Mutating a nanobody against Staphylococcus protein vraC

The target was protein vraC from Staphylococcus, with the sequence: MQYYLKDGEERRTVTFQESDVQKYCLLFNIEFNGHVPTLMCAKLWPEFEIYKSFVKETLILKETYIKEINKLVTNEEYSAILRKISEKIIKNIVKYRYSLEINKNNYKCIYIEQEFIEVKR

The starting binder, a nanobody numbered sequentially along its chain, was: EVQLVESGGGLVQAGGSLRLSCAASGFLSVFDHLYWYRQAPGKQRVVVASIDPSIIPTYSNSVKGRFTISRDNAKNTVYLQMNSLKPEDTAVYYCARLSFTRGGFDVHWGQGTQVTVSS

Predicted structure:
């Protein structure tokens, strides 16, 4: 397990437990088919060390881009990679861009890119 | 602990509009999933609108085009704008929050607000 380092990247081995996915599908009236709904990938953020300091009341999620290359399967291990792409400061506004990549070995599955803004005082 | 309080329900004639509000007493993460559910008399509670980290709202087919979910982080509040209301929209409307944790996820419900649409 790697910490968030100066290179702006954290890596984790993650699994989507079948019971959690089934419960999620039930809430949304989605038939469970052994695959993980892509929007459940939000569950991975608490696994990363930066989550504790990054997620705060002043943070606004502005934009999300999702590319599904291969479906995620329950109870399988995946490599999750969170990368800080950029940080731009304009006066009291900070724009952050992060990517979250989910892979199985060399096999790409999900790519998510998100832009956040923070209004600093 | 997060508490959710809905408001803005009431009696309205068909074709009318209502705006529901859901005020949270605690911290709402940008990664939380936020929902409006409704429960008609004698029926199961079903999702009608959701907003999540993709920031693309989703809606049930029965409300698509008529309802709009939105989020105001500064006010820690989730809204449901309900237009072109029909008698079949009569239900108790619940705000809900899904929060991911290391052990899974938790769902928190509000108390509900009654919406009654007369013909």
């Amino acid at each position: 397990m790697q910490y968030y380092l100066k290179d702006g990247e954290e890596r984790r081995t993650v699994t989507f437990q079948e019971s959690d996915v089934q419960k999620y599908c039930l809430l949304f009236n989605i038939e469970f088919n052994g695959h993980v709904p892509t929007l459940m990938c939000a569950k991975l953020w608490p696994e990363f060390e930066i989550y504790k300091s990054f997620v705060k009341e002043t943070l606004i999620l502005k934009e999300t881009y999702i590319k599904e290359i291969n479906k995620l399967v329950t109870n399988e291990e995946y490599s999750a990679i969170l990368r800080k792409i950029s940080e731009k400061i304009i006066k009291n506004i900070v724009k952050y861009r992060y990517s979250l990549e989910i892979n199985k070995n060399n096999y790409k599955c999900i790519y998510i890119e998100q832009e956040f803004i923070e209004v600093k005082r | 602990e997060v508490q959710l309080v809905e408001s803005g329900g009431g009696l309205v004639q068909a074709g009318g509009s209502l705006r529901l509000s859901c005020a949270a007493s605690g911290f709402l993460s940008v990664f939380d999933h936020l929902y409006w559910y409704r429960q008609a008399p004698g029926k199961q509670r079903v999702v009608v609108a959701s907003i999540d980290p993709s920031i693309i709202p989703t809606y049930s087919n029965s409300v698509k085009g008529r309802f709009t979910i939105s989020r105001d982080n500064a006010k820690n509040t989730v809204y449901l704008q309900m237009n072109s209301l029909k008698p079949e929209d009569t239900a108790v409307y619940y705000c809900a929050r899904l929060s991911f944790t290391r052990g899974g996820f938790d769902v928190h419900w509000g108390q509900g607000t009654q919406v009654t649409v007369s013909s």

Every structure and every effect on binding described here was computed, not measured.

The first variant was D52E, in the binder's CDR2, where the aspartate lay against target L39. With D52E applied, predicted binding stayed flat, and the starting design remained the running best. The glutamate only grazed L39, suggesting that a longer acid had nothing more to reach.

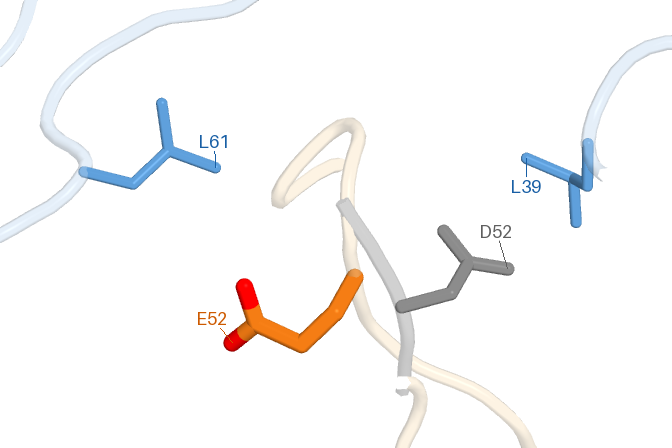
D52E near target L39 and L61, with the old side chain in gray, the new one in orange and target residues in blue. Here and below, any dashes link polar atoms that lie close in one sampled model; the discussion ignores those that don't recur across predictions.

G103D changed a CDR3 glycine that only brushed target D20. In the prediction, it probably made no difference to binding, and it was not kept. The aspartate was just as marginal a neighbor, perhaps too loosely placed for the two negative charges to repel much.

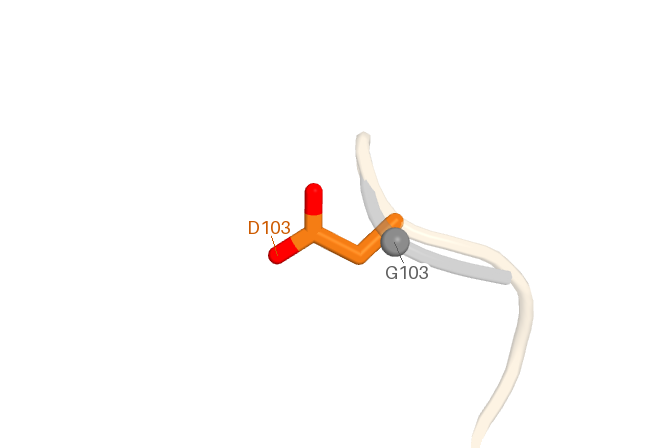
G103D, with no target residue near enough to be drawn.

I55G/F100N altered two loops. Binder I55 had rested on target L61, K62 and E63, and binder F100 on target M40, A42 and K43. Compared with the running best, the pair was predicted to reduce affinity. The binder could not be placed reliably on the target. Removing two large hydrophobic side chains was a plausible cause, though their effects could not be separated.

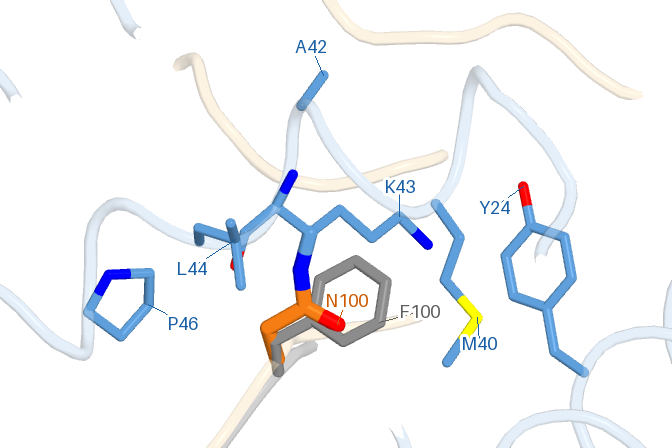
F100N with target Y24, M40, A42, K43, L44 and P46.

F27Y/I55L replaced binder F27, a CDR1 residue lying on target V55, K56 and E57, and the isoleucine on target L61 to E63. Set against the running best, this variant was modelled as an equivalent binder and was not kept. Both new residues retained the old contacts, as similar side chains often do. The tyrosine added a hydrogen bond to the target K56 backbone, without evident benefit.

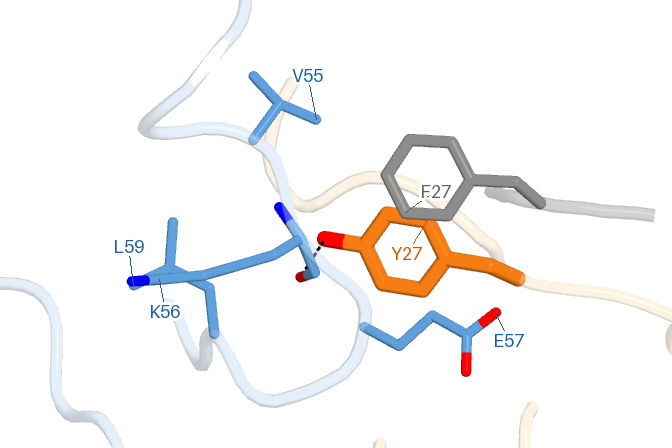
F27Y beside target V55, K56, E57 and L59.

F31W enlarged a CDR1 ring that sat among target W45, Y51, V55 and F116. With this mutation, predicted binding went up, and the variant became the running best. The tryptophan kept those partners and also reached target F54 and L59. Its broader ring likely filled this hydrophobic, largely aromatic pocket more completely.

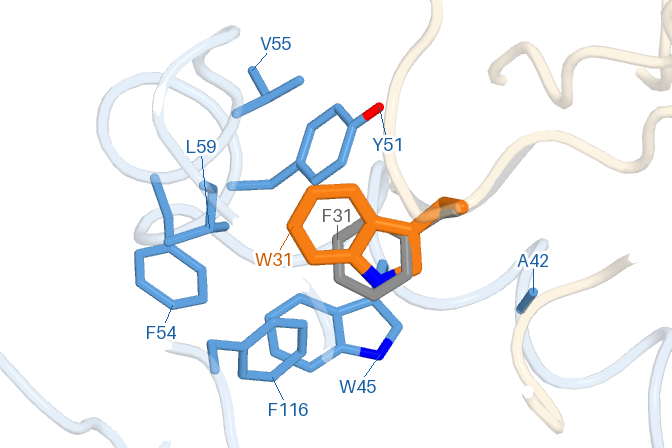
F31W among target W45, Y51, F54, V55, L59 and F116.

P53N/V107F changed binder P53, whose backbone hydrogen-bonded to target T64 and Q114, and binder V107, which now scarcely met target L27. The pair was expected to impair binding. The asparagine kept the backbone bonds and touched target A42, while the phenylalanine covered target L27 and F28. Elsewhere, binder H33 lost target Y24, and binder S54 lost target L39. These mixed changes did not identify which mutation was responsible.

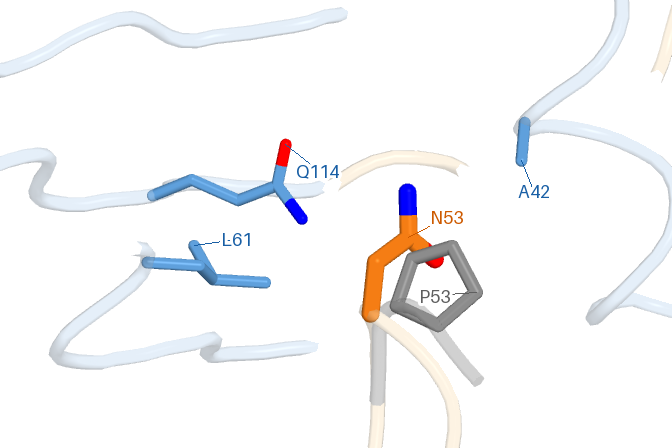
P53N near target A42, L61 and Q114.

P53F changed the same backbone-bonded proline on its own. It was predicted to preserve affinity, leaving the running best unchanged. The backbone bonds survived, and the ring met target L39, C41, A42 and I112. Binder H33 again lost target Y24, and binder S54 lost target L39, so gains and losses may have cancelled.

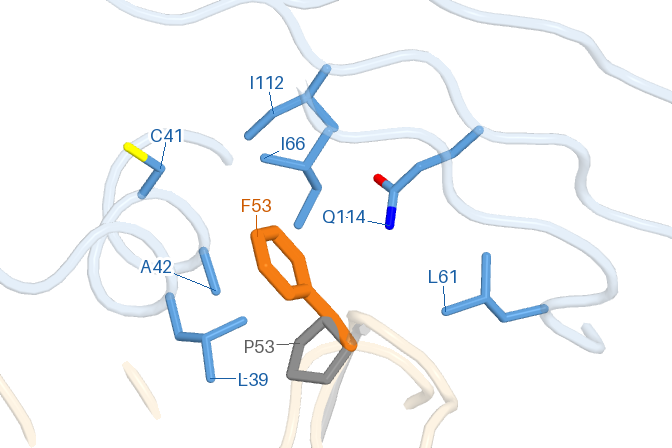
P53F with target residues including L39, C41, A42 and I112.

H33Y/S54L replaced binder H33, which hydrogen-bonded to target Y24 and also touched F28 and L39, and binder S54, which touched that same leucine. The variant was a weaker predicted binder than the running best. The tyrosine bonded instead to the backbone of target L39 and M40, and the new leucine extended to target T64, I66 and I112. However, binder P53 lost its bond to T64, and CDR3 lost some packing. The added bulk may have displaced neighboring residues.

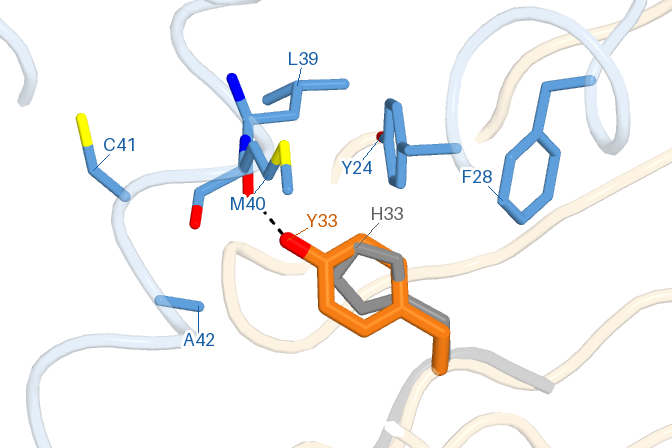
H33Y with target Y24, F28, L39, M40, C41 and A42.

S54A removed only the hydroxyl from the serine beside target L39. When it was applied, computed binding went down. The alanine touched target T64 in place of L39. A small polar side chain may help hold this CDR2 turn in shape, although no hydrogen bond from the serine to the target supported that reading.

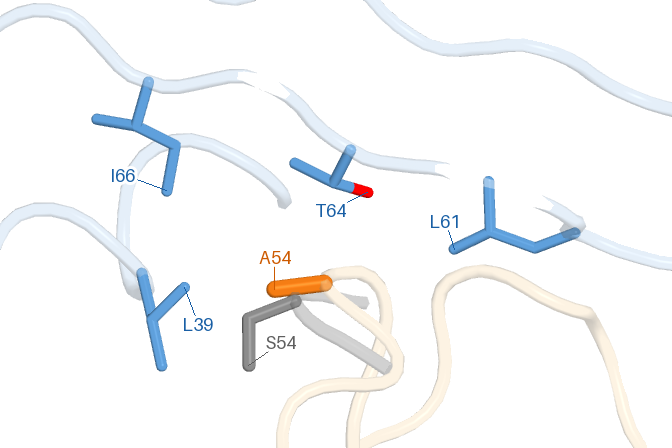
S54A near target L39, L61, T64 and I66.

W31I/I55Q changed the tryptophan in the target's aromatic pocket and the isoleucine lying along target L61 to T64. The pair was expected to impair binding severely. No trustworthy arrangement of the complex emerged, so there were no new contacts to read. Isoleucine may have underfilled the pocket, and polar glutamine may have suited the strand poorly, but neither was tested alone.

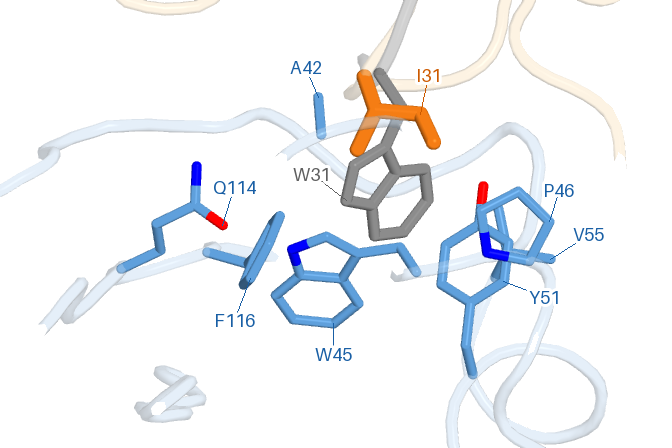
W31I with target residues including W45, Y51, V55 and F116.

F100M exchanged the CDR3 ring that rested on target Y24, M40, A42 and K43 for a flexible chain. Compared with the running best, it was predicted to reduce affinity. The methionine kept target A42 and K43 and gained P46, but lost Y24 and M40. A flat ring apparently bridged the two helical segments better.

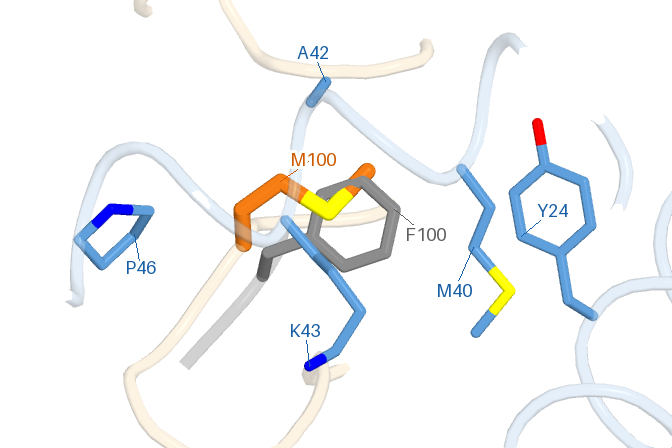
F100M beside target Y24, M40, A42, K43 and P46.

F27K put a positive charge where the binder's phenylalanine lay across target V55, K56 and E57. The variant was modelled as a far weaker binder than the running best. Of those partners the lysine kept only E57, and it formed no salt bridge. Lost ring packing was the likely cost, perhaps compounded by the like charge of target K56.

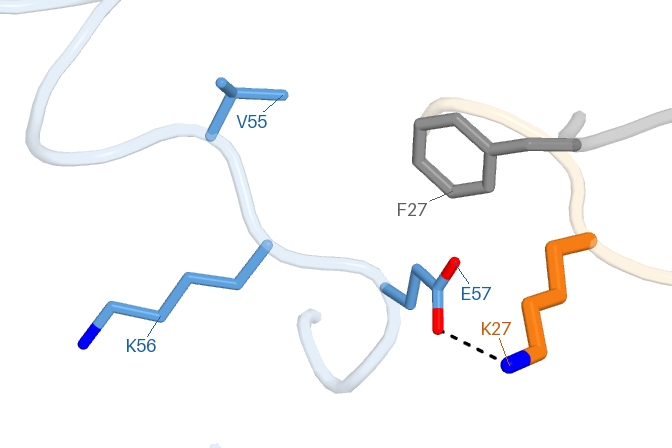
F27K beside target V55, K56 and E57.

I55M replaced the branched side chain that ran along target L61, K62, E63 and T64. With the mutation in place, predicted binding fell. The methionine touched only L61. Since leucine had kept the strand contacts in an earlier paired variant, a compact, branched shape seemed to matter beyond hydrophobicity alone.

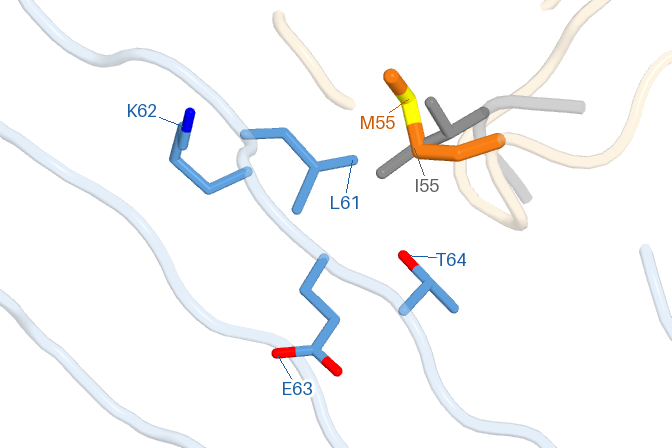
I55M along target L61, K62, E63 and T64.

S50L/I56V changed two CDR2 residues: the serine barely reached target F28, and the isoleucine had no consistent target contact. The pair was predicted to improve binding and joined F31W in the running best. The leucine settled against F28, while the valine stayed off the target. Binder P53 also gained target L39, and binder R102 lost its salt bridge to target E47 and came near the like-charged target K52. Covering F28 was the likeliest benefit, but neither mutation was isolated.

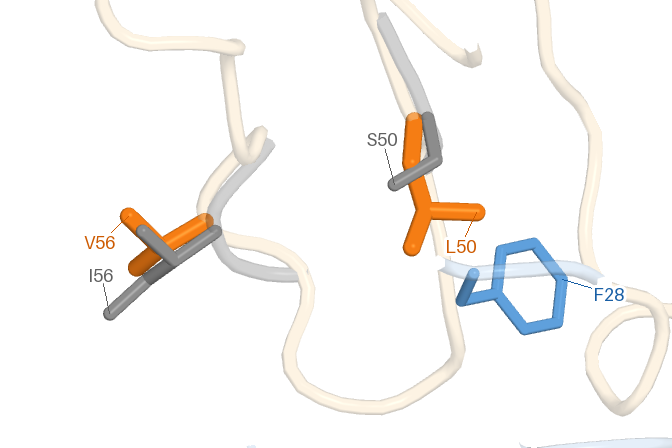
S50L/I56V with target F28.

F27W placed a larger ring where the phenylalanine touched target V55, K56 and E57. Compared with the running best, it was predicted to enhance affinity, and it was carried forward. The tryptophan kept those contacts and hydrogen-bonded to the E57 backbone. Tyrosine had also made a backbone bond here, in a variant that gained nothing, so the broader ring or the particular geometry of this bond may have mattered.

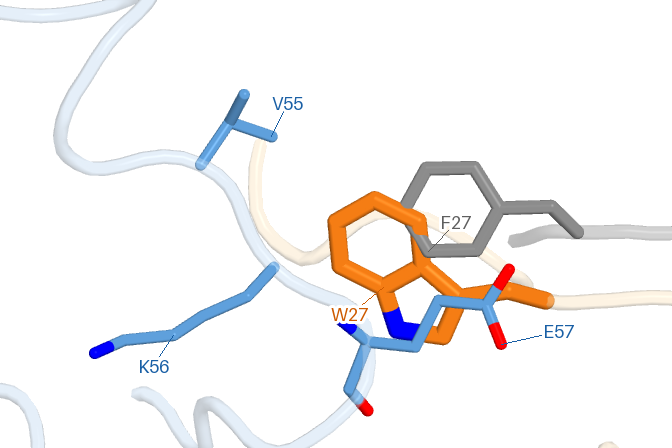
F27W beside target V55, K56 and E57.

W31F restored the original residue where tryptophan contacted target W45, Y51, F54, V55, L59 and F116. Set against the running best, the variant was a far weaker binder in the prediction. The phenylalanine lost only L59, while binder H33 and P53 both lost target L39. The result supported the idea that the pocket needed filling, though the visible changes were modest for so large a drop.

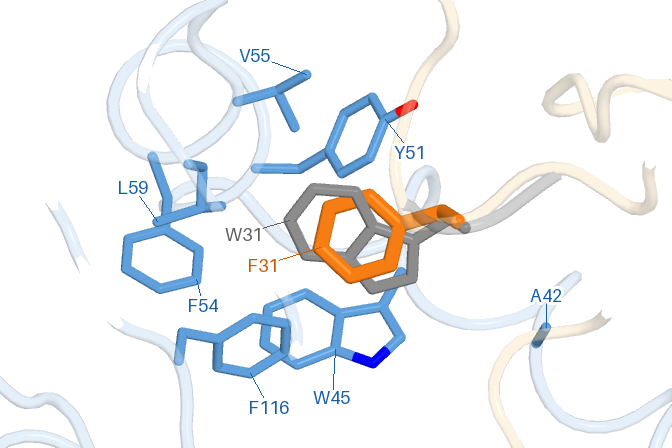
W31F among target W45, Y51, F54, V55, L59 and F116.

F100M was tried on the updated running best, where the ring still touched target Y24, M40, A42 and K43. Once it was applied, predicted binding went down. The methionine held only A42 and K43. Losing Y24 and M40 in both backgrounds strengthened the case for a bridging ring.

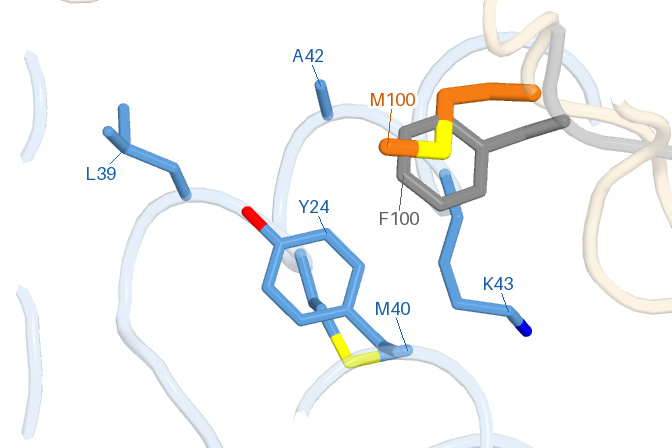
F100M beside target Y24, L39, M40, A42 and K43.

P53F also recurred, with the proline now touching target L39 as well as bonding to target T64 and Q114. It was expected to make no difference to binding and was not kept. The ring met target L39, C41, A42 and I112, while binder S54 lost L39. The preserved backbone bonds may have counted for more than the extra packing.

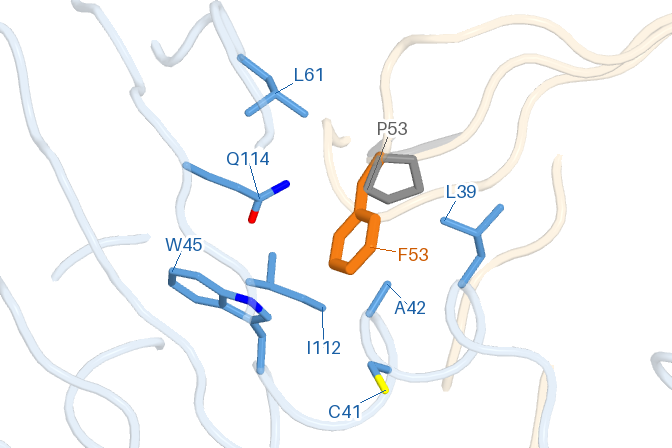
P53F with target residues including L39, C41, A42, I112 and Q114.

W27F/P53L changed the tryptophan on target V55 to E57 and the proline beside target L39. The pair was predicted to reduce affinity greatly. The phenylalanine kept its packing but lacked the bond to the E57 backbone. The leucine kept the proline's contacts and added target A42, while binder S54 lost target L39 and binder I55 lost target K62. Undoing F27W likely contributed, but the share due to P53L was unknown.

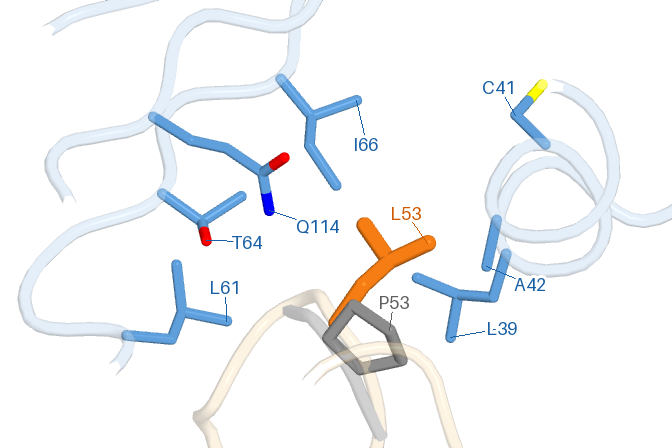
P53L with target residues including L39, A42, T64 and Q114.

The best design overall carried F27W/F31W/S50L/I56V. It was predicted to bind far better than the starting nanobody, with a confidently modelled interface.

Its sequence was: EVQLVESGGGLVQAGGSLRLSCAASGWLSVWDHLYWYRQAPGKQRVVVALIDPSIVPTYSNSVKGRFTISRDNAKNTVYLQMNSLKPEDTAVYYCARLSFTRGGFDVHWGQGTQVTVSS

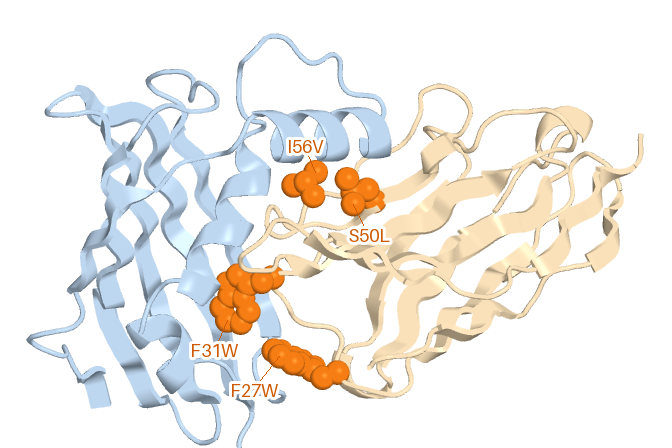
The final complex, with the target in pale blue, the binder in pale orange and the side chains changed from the start as orange spheres.

Against vraC, the predictions favored large aromatic residues in the binder's CDR1: tryptophan at 31 to fill the pocket lined by target W45, Y51, F54, V55, L59 and F116, and tryptophan at 27 to cover target V55 to E57. In CDR3, they favored phenylalanine at 100, spanning target Y24 and the helix around M40. In CDR2, they favored a branched hydrophobic residue at 55 along the target strand, serine at 54, and leucine at 50 against target F28, tested only alongside valine at 56. Binder position 53 bonded through its backbone and accepted either proline or phenylalanine.

The predictions argued against shrinking the binder's rings at 27 or 31, and against lysine at 27, alanine at 54 or methionine at 55 or 100. They also disfavored the pairs H33Y/S54L and P53N/V107F despite their new contacts, while the acidic substitutions at binder positions 52 and 103 offered nothing. Above all, they favored hydrophobic side chains shaped to fit the target without disturbing the contacts around them.